# Nanobody mutations against a bacterial TPP-binding domain

An aspartate sits on a loop near the end of the target chain, between a tyrosine and a second aspartate, facing the binder. The target is a bacterial protein containing a thiamine pyrophosphate (TPP) enzyme N-terminal TPP-binding domain, and the binder is a nanobody.

Target sequence: MRADTTLATSVGLYAELRRQGYDFFIGVPCSGLKPFLRDLEADAPHPFIPAPREDVALALAAGAAMGGRKPVVYLQSSGLGHLVNPITSLLQPYGMNVHLLISLRTEPFEHHQMGKVAVPLLELLRYDDYTLVRDPKCDA

Starting nanobody: QVQLQESGGGLVQAGGSLRLSCVASGRTFYGRRRVWFRQAPGKERKFVAAIRTLTTEYAESVKGRFTISRDNAKNTVHLQMNSLKPEDTAVYYCHSSNGTGGADYWGKGTQVTVSS

Computed backbone of the complex, before any changes:
């Protein structure tokens, strides 16, 4: 199957995810997701839960999914490496649905390699529950 | 068991419209990639359109004429086909990936016939 390399553009991302029923948001904050994060923080009925690392975020999201929530984990693409084990050893064996909102970062120069690898890595893992977000920079 | 069931096919004149639906049962496919393929007699199956949570993708031959959408509450994906042409005649198949890494899921297909 073809990997989807189409990048989402960012206005109204939070509102659209909420409209689709996503109701648990956790991740590692990144300046490339700033409009999304502002909208998330402004929605007082829903908790804003920043995580210290992407694997912690994914584990908590998996717990939320077991509790009946529809989770989104947000991260920049450089954090995808932390997710390999929990994707292959937790989400996939147990059929858990966790949506990954990924700020695709290819700048500055030191991020070029992970920016190139992110989609091939998701293809290799056979994980397709994600959205790539256009992000010219993430200055975390 | 996971099953995908297509509906909405039929016979239509060129320039007409049809709306296909694909209902999934047995599990929820939410943000995972849902795809329409089509296969004309004697030809290989070809990509038509795909949808994820926030993005869509179309084969060049259908851009501007077809729109993929979904209803997560009903675990259903739709394909709105407008300005149909005889070359759109095919069996249309719904496809979803298997979240456990196993074999993908395919529907049985629905026939679309566009008369000139």
């Amino acid at each position: 199957m073809r990997a989807d390399t189409t990048l989402a553009t960012s206005v109204g991302l939070y509102a659209e995810l909420r409209r689709q029923g996503y109701d648990f948001f956790i991740g590692v904050p990144c300046s490339g997701l700033k409009p999304f994060l502002r909208d998330l923080e402004a929605d007082a009925p829903h908790p804003f839960i920043p995580a210290p690392r992407e694997d912690v975020a994914l584990a908590l999201a998996a717990g939320a999914a077991m509790g009946g929530r529809k989770p989104v984990v947000y991260l920049q693409s450089s954090g995808l490496g932390h997710l390999v084990n929990p994707i292959t050893s937790l989400l996939q064996p147990y059929g858990m649905n966790v949506h990954l909102l990924i700020s695709l970062r290819t700048e500055p120069f030191e991020h070029h390699q992970m920016g190139k690898v992110a989609v091939p890595l998701l293809e290799l893992l056979r994980y397709d529950d994600y959205t790539l977000v256009r992000d010219p920079k993430c200055d975390a | 068991q996971v099953q995908l069931q297509e509906s909405g096919g039929g016979l239509v004149q060129a320039g007409g419209s049809l709306r296909l639906s694909c209902v999934a049962s047995g599990r929820t496919f939410y943000g995972r990639r849902r795809v329409w393929f089509r296969q004309a007699p004697g030809k290989e199956r070809k990509f038509v359109a795909a949808i994820r949570t926030l993005t869509t993708e179309y084969a060049e031959s259908v851009k501007g004429r077809f729109t993929i959408s979904r209803d997560n509450a009903k675990n259903t994906v739709h394909l709105q086909m407008n300005s149909l042409k005889p070359e759109d005649t095919a069996v249309y198949y719904c496809h979803s990936s298997n979240g456990t890494g196993g074999a993908d899921y395919w529907g049985k297909g629905t026939q679309v016939t566009v008369s000139s």

All structures, and all verdicts on whether binding rises, falls or holds, come from computation rather than measurement. Numbering is sequential along each chain, without antibody conventions. Each round mutates the template, meaning the best design so far.

## Round 1: Leu54→Val

Should Leu54→Val go forward into affinity maturation?

Result: Yes; it is predicted to boost binding and enters the template. In CDR2, leucine rests against target Glu16, Leu17 and Thr131, whereas valine meets target Leu13. The shorter hydrophobic side chain may fit better beside this helix.

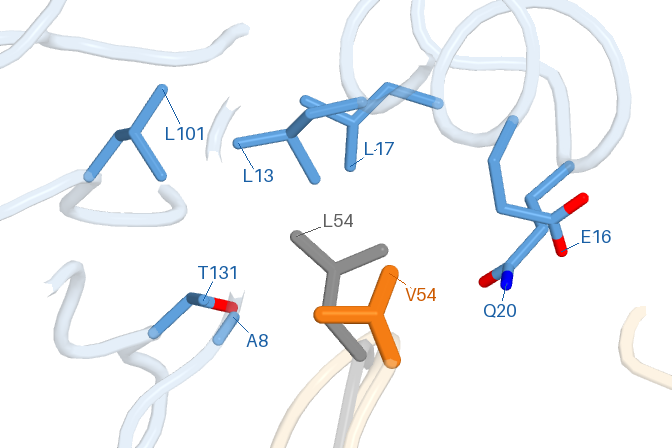
Leu54→Val near target Leu13, Glu16 and Leu17, with the old side chain gray, the new one orange and target residues blue. Dashes in these pictures mark polar contacts in a single prediction; a bond that most other predictions lack is treated as absent in the text.

## Round 2: Thr53→Val

Is Thr53→Val an upgrade or a downgrade?

Result: A predicted upgrade, and it is kept. This CDR2 position retains its backbone hydrogen bond to target Gln20 and now lies against target Tyr22 and His99, although binder Arg32 loses a contact with target Asp128. Replacing a hydroxyl with a methyl probably suits those rings without adding bulk.

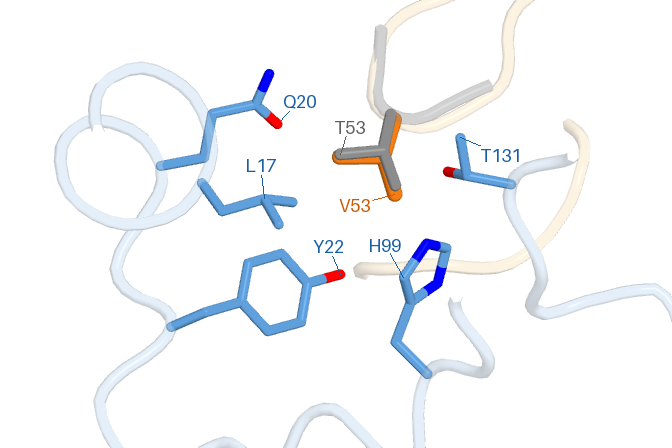
Thr53→Val with target Gln20, Tyr22 and His99.

## Round 3: Arg32→Asn

Does Arg32→Asn leave affinity intact?

Result: No, predicted affinity drops, so arginine stays. This CDR1 position trades packing on target Asp129 for a hydrogen bond to target Asp128, which binder Arg33 stops touching. Small contacts form elsewhere, and the net loss has no clear explanation.

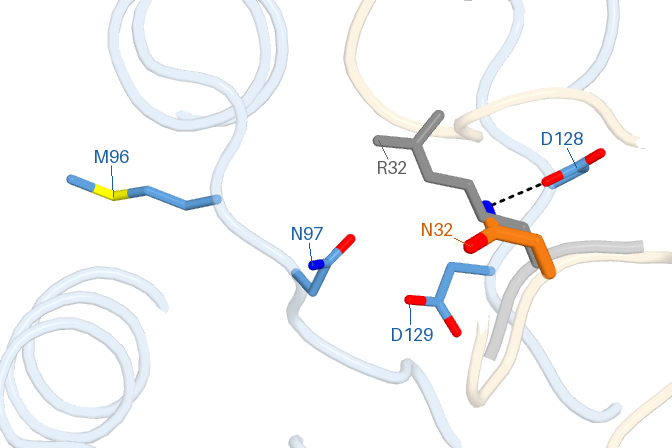
Arg32→Asn beside target Asp128 and Asp129.

## Round 4: Arg32→His/Arg52→Tyr/Val54→Thr

Does Arg32→His/Arg52→Tyr/Val54→Thr compromise binding relative to the template?

Result: Yes, severely in the prediction, and it is dropped. No reliable binding arrangement emerges. In the template, Arg32 touches target Asp129, Val54 touches target Leu13, and CDR2's Arg52 hydrogen-bonds to target Tyr130 and the Asp128 backbone. This round cannot separate the three effects.

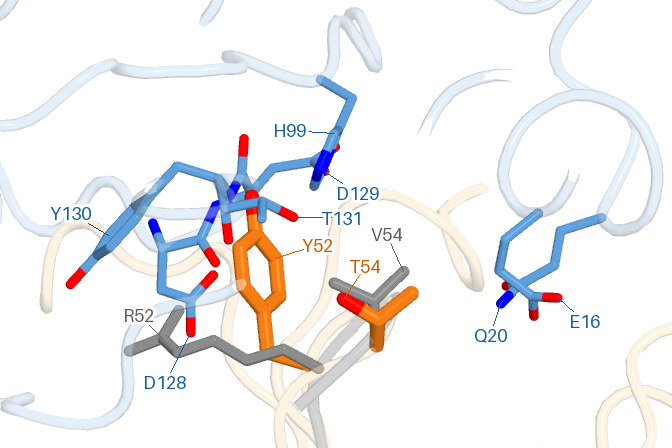
Arg52→Tyr/Val54→Thr overlaid on the earlier design's pose, with target Glu16, Asp128 and Tyr130.

## Round 5: Ser97→Trp

Is Ser97→Trp predicted to improve on the template?

Result: No, it is a step backward, and serine remains. Serine in CDR3 hydrogen-bonds to target Asp128, while tryptophan only leans on target Arg126 and Asp128. Extra bulk seems a poor substitute for a polar bond on this charged loop.

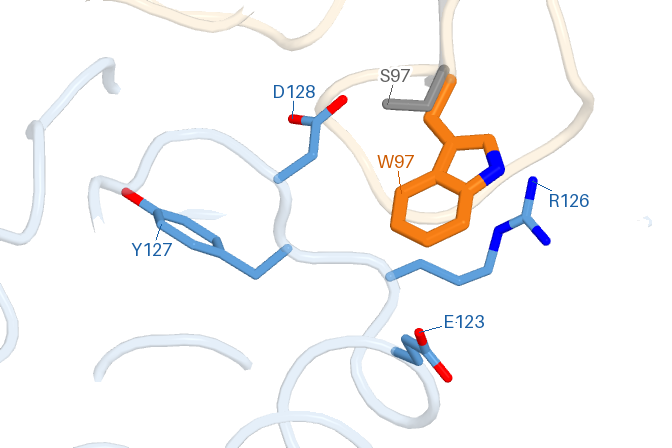
Ser97→Trp with target Arg126 and Asp128.

## Round 6: Arg32→Pro

Is binding enhanced by Arg32→Pro?

Result: No, predicted binding is essentially unaltered, and the template stands. Proline touches target Asp129 as arginine does, but the nanobody shifts. Binder Tyr30 gains hydrogen bonds to target Tyr22 and Asp129, while binder Ser97 and Asp104 lose their bonds to target Asp128 and Arg126, respectively. These changes may cancel.

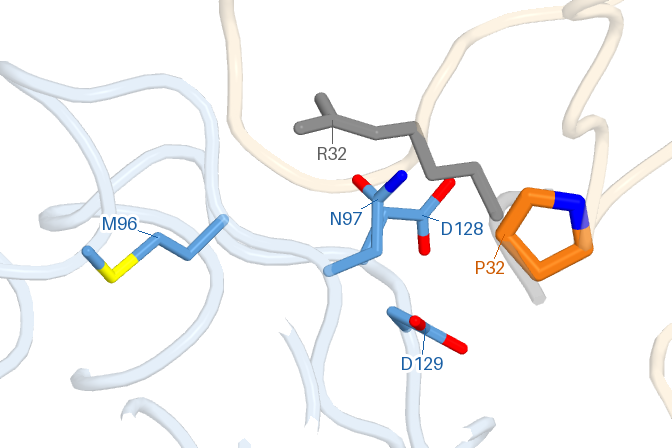
Arg32→Pro near target Asn97, Asp128 and Asp129.

## Round 7: Arg33→Tyr

Should Arg33→Tyr go forward?

Result: No; it is predicted to undermine binding badly. Both side chains at this CDR1 position touch target Asp128, but with tyrosine, binder Arg32 loses contact with target Asp129. Removing a flexible, positive side chain beside an acidic loop may be the larger cost.

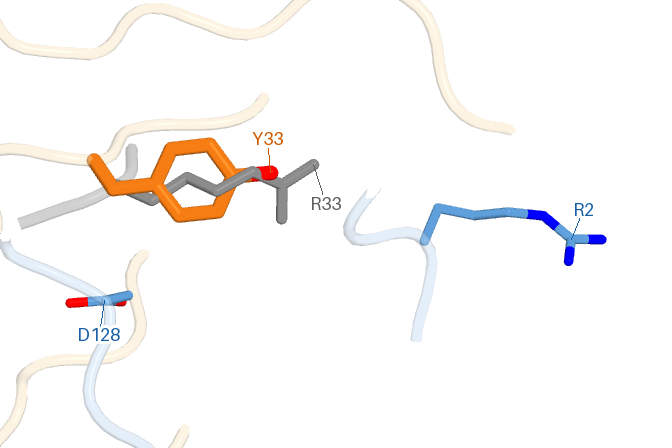
Arg33→Tyr with target Arg2 and Asp128.

## Round 8: Gly99→Ile

Is Gly99→Ile an upgrade or a downgrade?

Result: A predicted downgrade, so it is set aside. Glycine in CDR3 grazes target Gln92. Isoleucine also brushes target Met96, Arg126 and Asp128, but makes no firm contact. A bulky hydrophobic group probably gains little in these mostly polar surroundings.

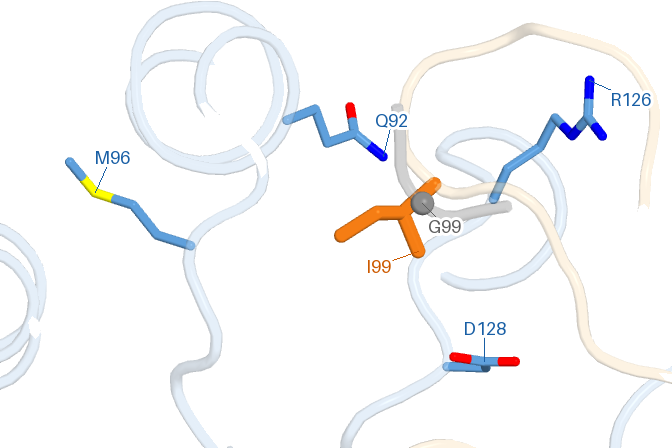
Gly99→Ile among target Gln92, Met96, Arg126 and Asp128.

## Round 9: Val54→Thr

Does Val54→Thr leave affinity intact?

Result: No, predicted affinity falls steeply, and valine stays. Threonine keeps the contact with target Leu13 and adds target Glu16. The two side chains are similar in shape, so the likely penalty is a hydroxyl against a hydrophobic surface. This mutation may also account for part of round 4's loss.

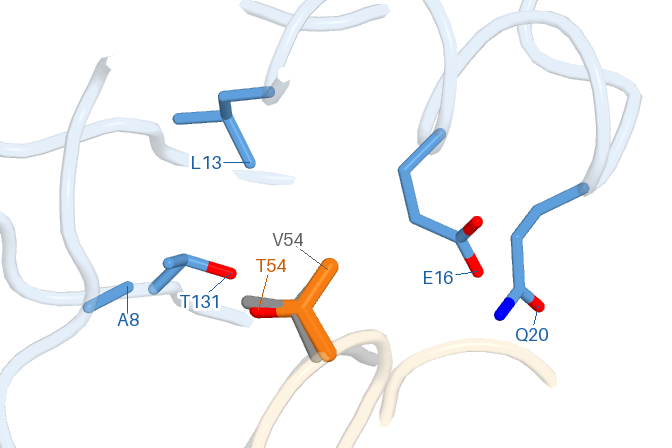
Val54→Thr with target Leu13 and Glu16.

## Round 10: Asn98→Gln

Does Asn98→Gln compromise binding?

Result: Yes, predicted binding weakens, and asparagine is retained. This CDR3 asparagine has no consistent target contact, and the longer glutamine only skims target Asp128. Binder Arg27 and Arg52 gain contacts, so the interface offers no obvious reason for the decline.

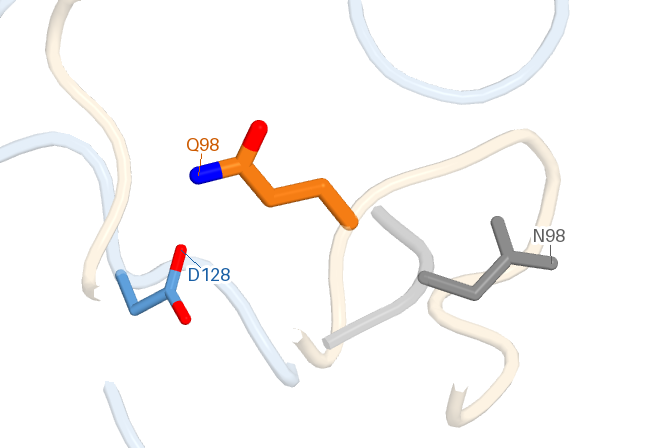
Asn98→Gln near target Asp128.

## Round 11: Arg33→Lys

Is Arg33→Lys predicted to be an improvement?

Result: No, the two are roughly equal, so arginine stays. Lysine preserves the contact with target Asp128, and binder Glu57 now touches target Asp4. Taken with round 7, this suggests that a long, positive side chain matters more than arginine itself.

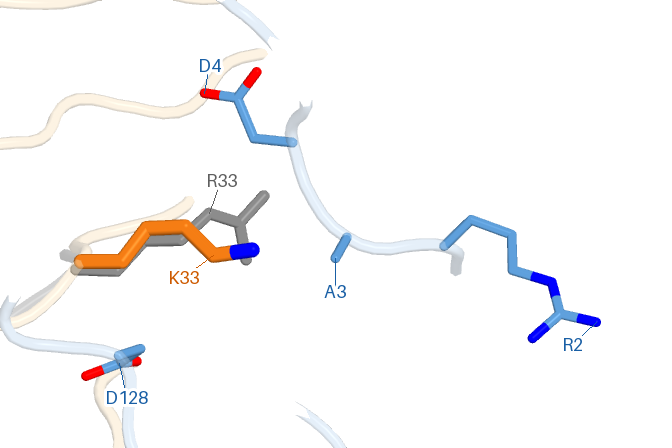
Arg33→Lys with target Arg2, Asp4 and Asp128.

## Round 12: Val53→Phe

Is binding enhanced by Val53→Phe?

Result: No, predicted binding is greatly diminished, and the mutation is discarded. Valine nestles against target Tyr22 and His99, with its backbone bonded to target Gln20. With phenylalanine, the complex cannot be modelled confidently, perhaps because the ring is too large for that space.

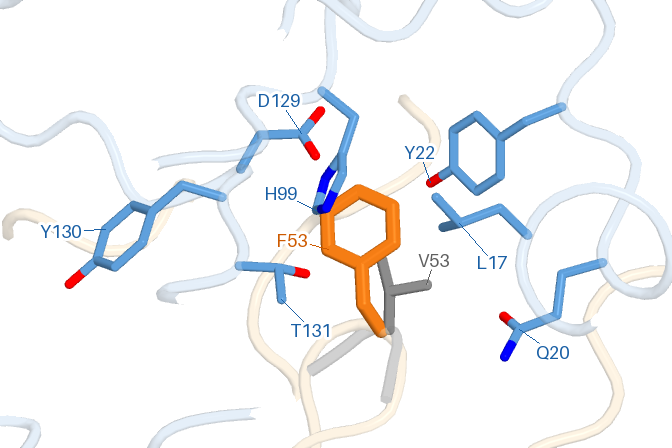
Val53→Phe overlaid on the earlier design's pose, with target Gln20, Tyr22 and His99.

## Round 13: Tyr30→Asp/Arg32→Asn/Gly99→Ser

Should Tyr30→Asp/Arg32→Asn/Gly99→Ser go forward?

Result: Yes; the set is predicted to strengthen binding, and all three join the template. In CDR1, Asp30 adds a salt bridge to target Lys70, which tyrosine only touches. Asn32 grazes target Asp128 and Asp129, giving up arginine's firmer contact with the latter. Ser99 goes beyond glycine's light touch, packing on target Tyr127 and hydrogen-bonding to target Gln92 and the Asp128 backbone.

Binder Arg33 also gains contacts, while binder Asn72 loses its bond to target Gln20. No single mutation can take the credit, and Asn32 alone is unfavorable in round 3.

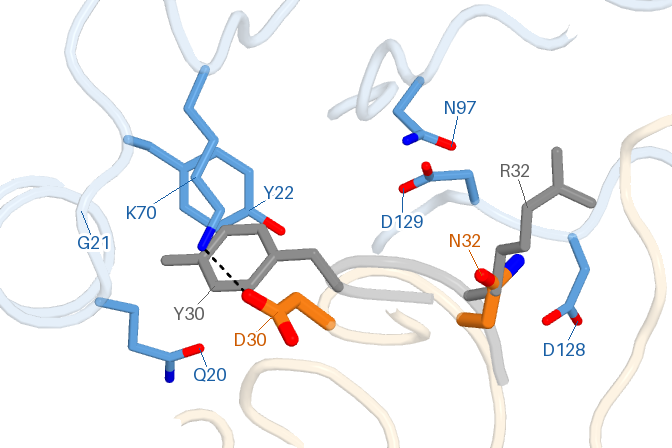
Tyr30→Asp/Arg32→Asn with target Lys70, Asp128 and Asp129.

## Round 14: Ala103→Glu

Is Ala103→Glu an upgrade or a downgrade?

Result: A predicted upgrade, and it is carried forward. Alanine in CDR3 brushes target Arg126, while glutamate makes no lasting contact. Longer-range attraction to that arginine is possible, but the contacts do not explain the gain.

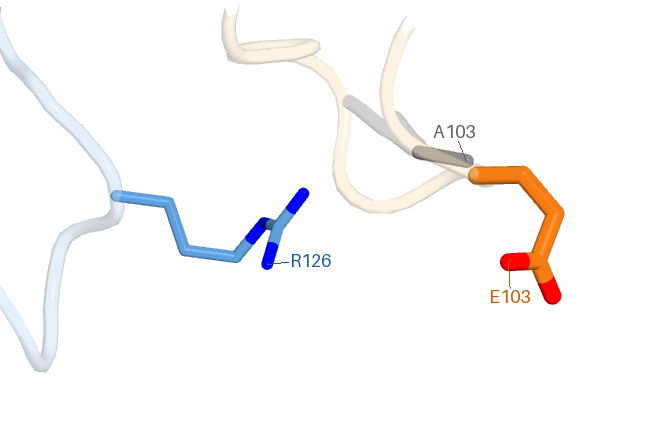
Ala103→Glu near target Arg126.

## Round 15: Gly31→Pro/Arg52→Val/Thr56→Ser

Does Gly31→Pro/Arg52→Val/Thr56→Ser leave affinity intact?

Result: No, predicted affinity drops sharply, and none is kept. The variant has no trustworthy modelled pose. In the template, Gly31 in CDR1 lightly touches several target residues, and Thr56 in CDR2 skims target Thr6. Arg52 forms a salt bridge with target Asp4 and hydrogen bonds to target Asp128 and Tyr130. Valine cannot supply these, though proline could also distort CDR1.

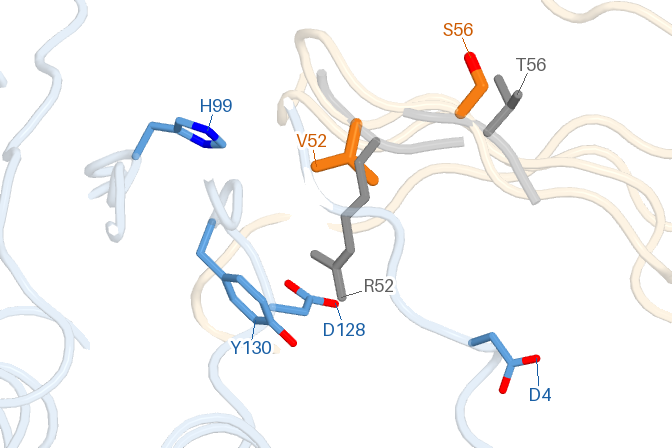
Arg52→Val/Thr56→Ser with target Asp4, Asp128 and Tyr130.

## Round 16: Thr55→Phe

Does Thr55→Phe compromise binding?

Result: Yes, heavily in the prediction, so threonine remains. In CDR2 it rests on target Thr6 and Ala8, and phenylalanine adds target Leu7. However, binder Arg33 ends up near the like-charged target Arg2, and binder Asn32 loses the hydrogen bond to target Asp128 that it makes in the current template. The ring may disturb the wider fit.

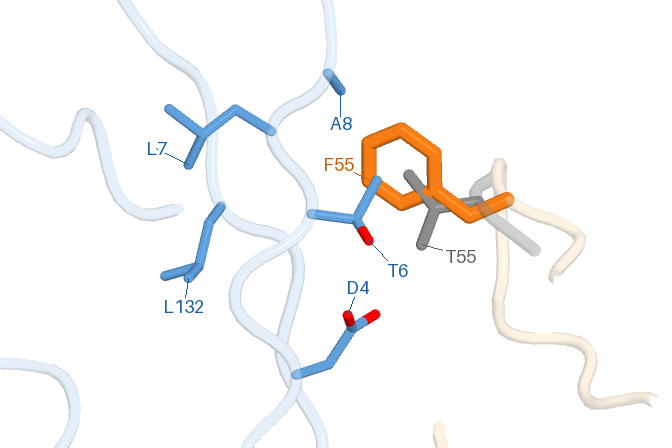
Thr55→Phe with target Thr6, Leu7 and Ala8.

## Round 17: Gly31→Asn/Asn32→Thr/Val53→Ile

Is Gly31→Asn/Asn32→Thr/Val53→Ile predicted to improve on the template?

Result: No, it is a large step backward and is dropped. Asn31 loses glycine's light contacts, and Thr32 exchanges the hydrogen bond to target Asp128 for a faint touch on Asp129. Ile53 spreads from target His99 onto Gln20 and Tyr22. Loosened CDR1 contacts or crowding in CDR2 could be responsible, despite a new salt bridge between binder Arg33 and target Asp4.

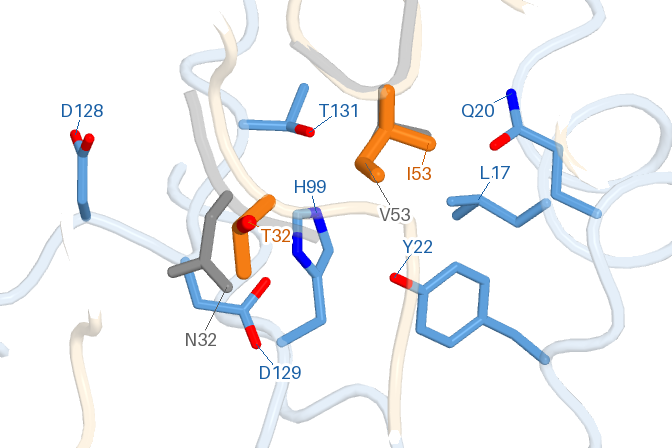
Asn32→Thr/Val53→Ile with target Gln20, Tyr22, His99, Asp128 and Asp129.

## Round 18: Asn32→Tyr

Is binding enhanced by Asn32→Tyr?

Result: No, predicted binding is diminished, and asparagine stays. Tyrosine lies against target Asp128 and Asp129 but gives up the hydrogen bond to Asp128. Binder Arg33 and Arg52 gain salt bridges, which apparently do not compensate. Given round 3, asparagine's value probably depends on the rest of the template.

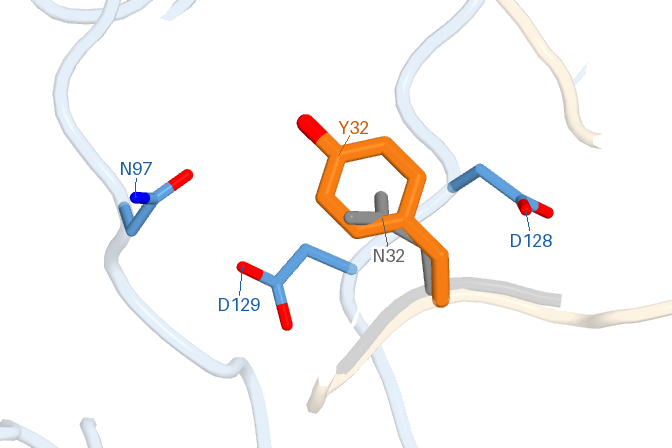
Asn32→Tyr with target Asn97, Asp128 and Asp129.

## What this target wants from a binder

The best design is the round 14 template, carrying Tyr30→Asp/Arg32→Asn/Thr53→Val/Leu54→Val/Gly99→Ser/Ala103→Glu. It is predicted to bind far better than the starting nanobody, with a confidently modelled interface.

Final nanobody: QVQLQESGGGLVQAGGSLRLSCVASGRTFDGNRRVWFRQAPGKERKFVAAIRVVTTEYAESVKGRFTISRDNAKNTVHLQMNSLKPEDTAVYYCHSSNSTGGEDYWGKGTQVTVSS

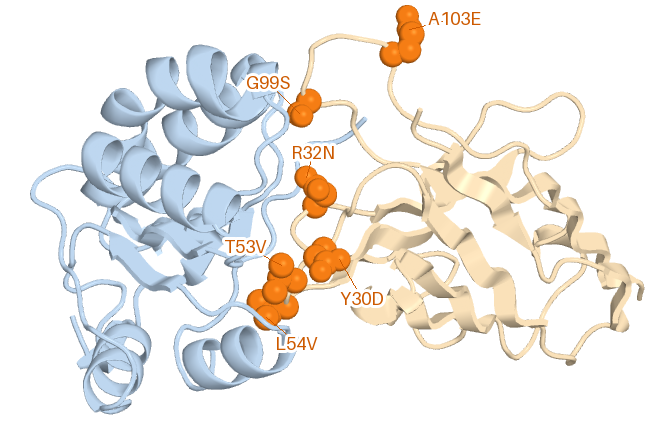
The final complex, with the target pale blue, the binder pale orange and side chains that differ from the start as orange spheres.

In CDR2, the predictions favor compact side chains: hydrophobic Val53 against target His99, hydrophobic Val54 against target Leu13, and Thr55 on target Thr6 and Ala8. Binder Arg52 links target Asp4, Asp128 and Tyr130 and looks worth keeping, although it is never mutated alone.

Around the target's charged loop, they favor polar partners: Ser97 for target Asp128, Asp104 for target Arg126, and arginine or lysine at binder position 33. Binder Asp30, paired with target Lys70, is supported only as a set with Asn32 and Ser99. Glu103 is favored without a steady contact.

The predictions argue against aromatic rings at binder positions 32, 33, 53, 55 and 97, a hydroxyl at 54, and larger replacements such as glutamine at 98 or isoleucine at 99. On this surface, touching more target residues often fails to improve predicted binding, and matching size and polarity appears to matter more.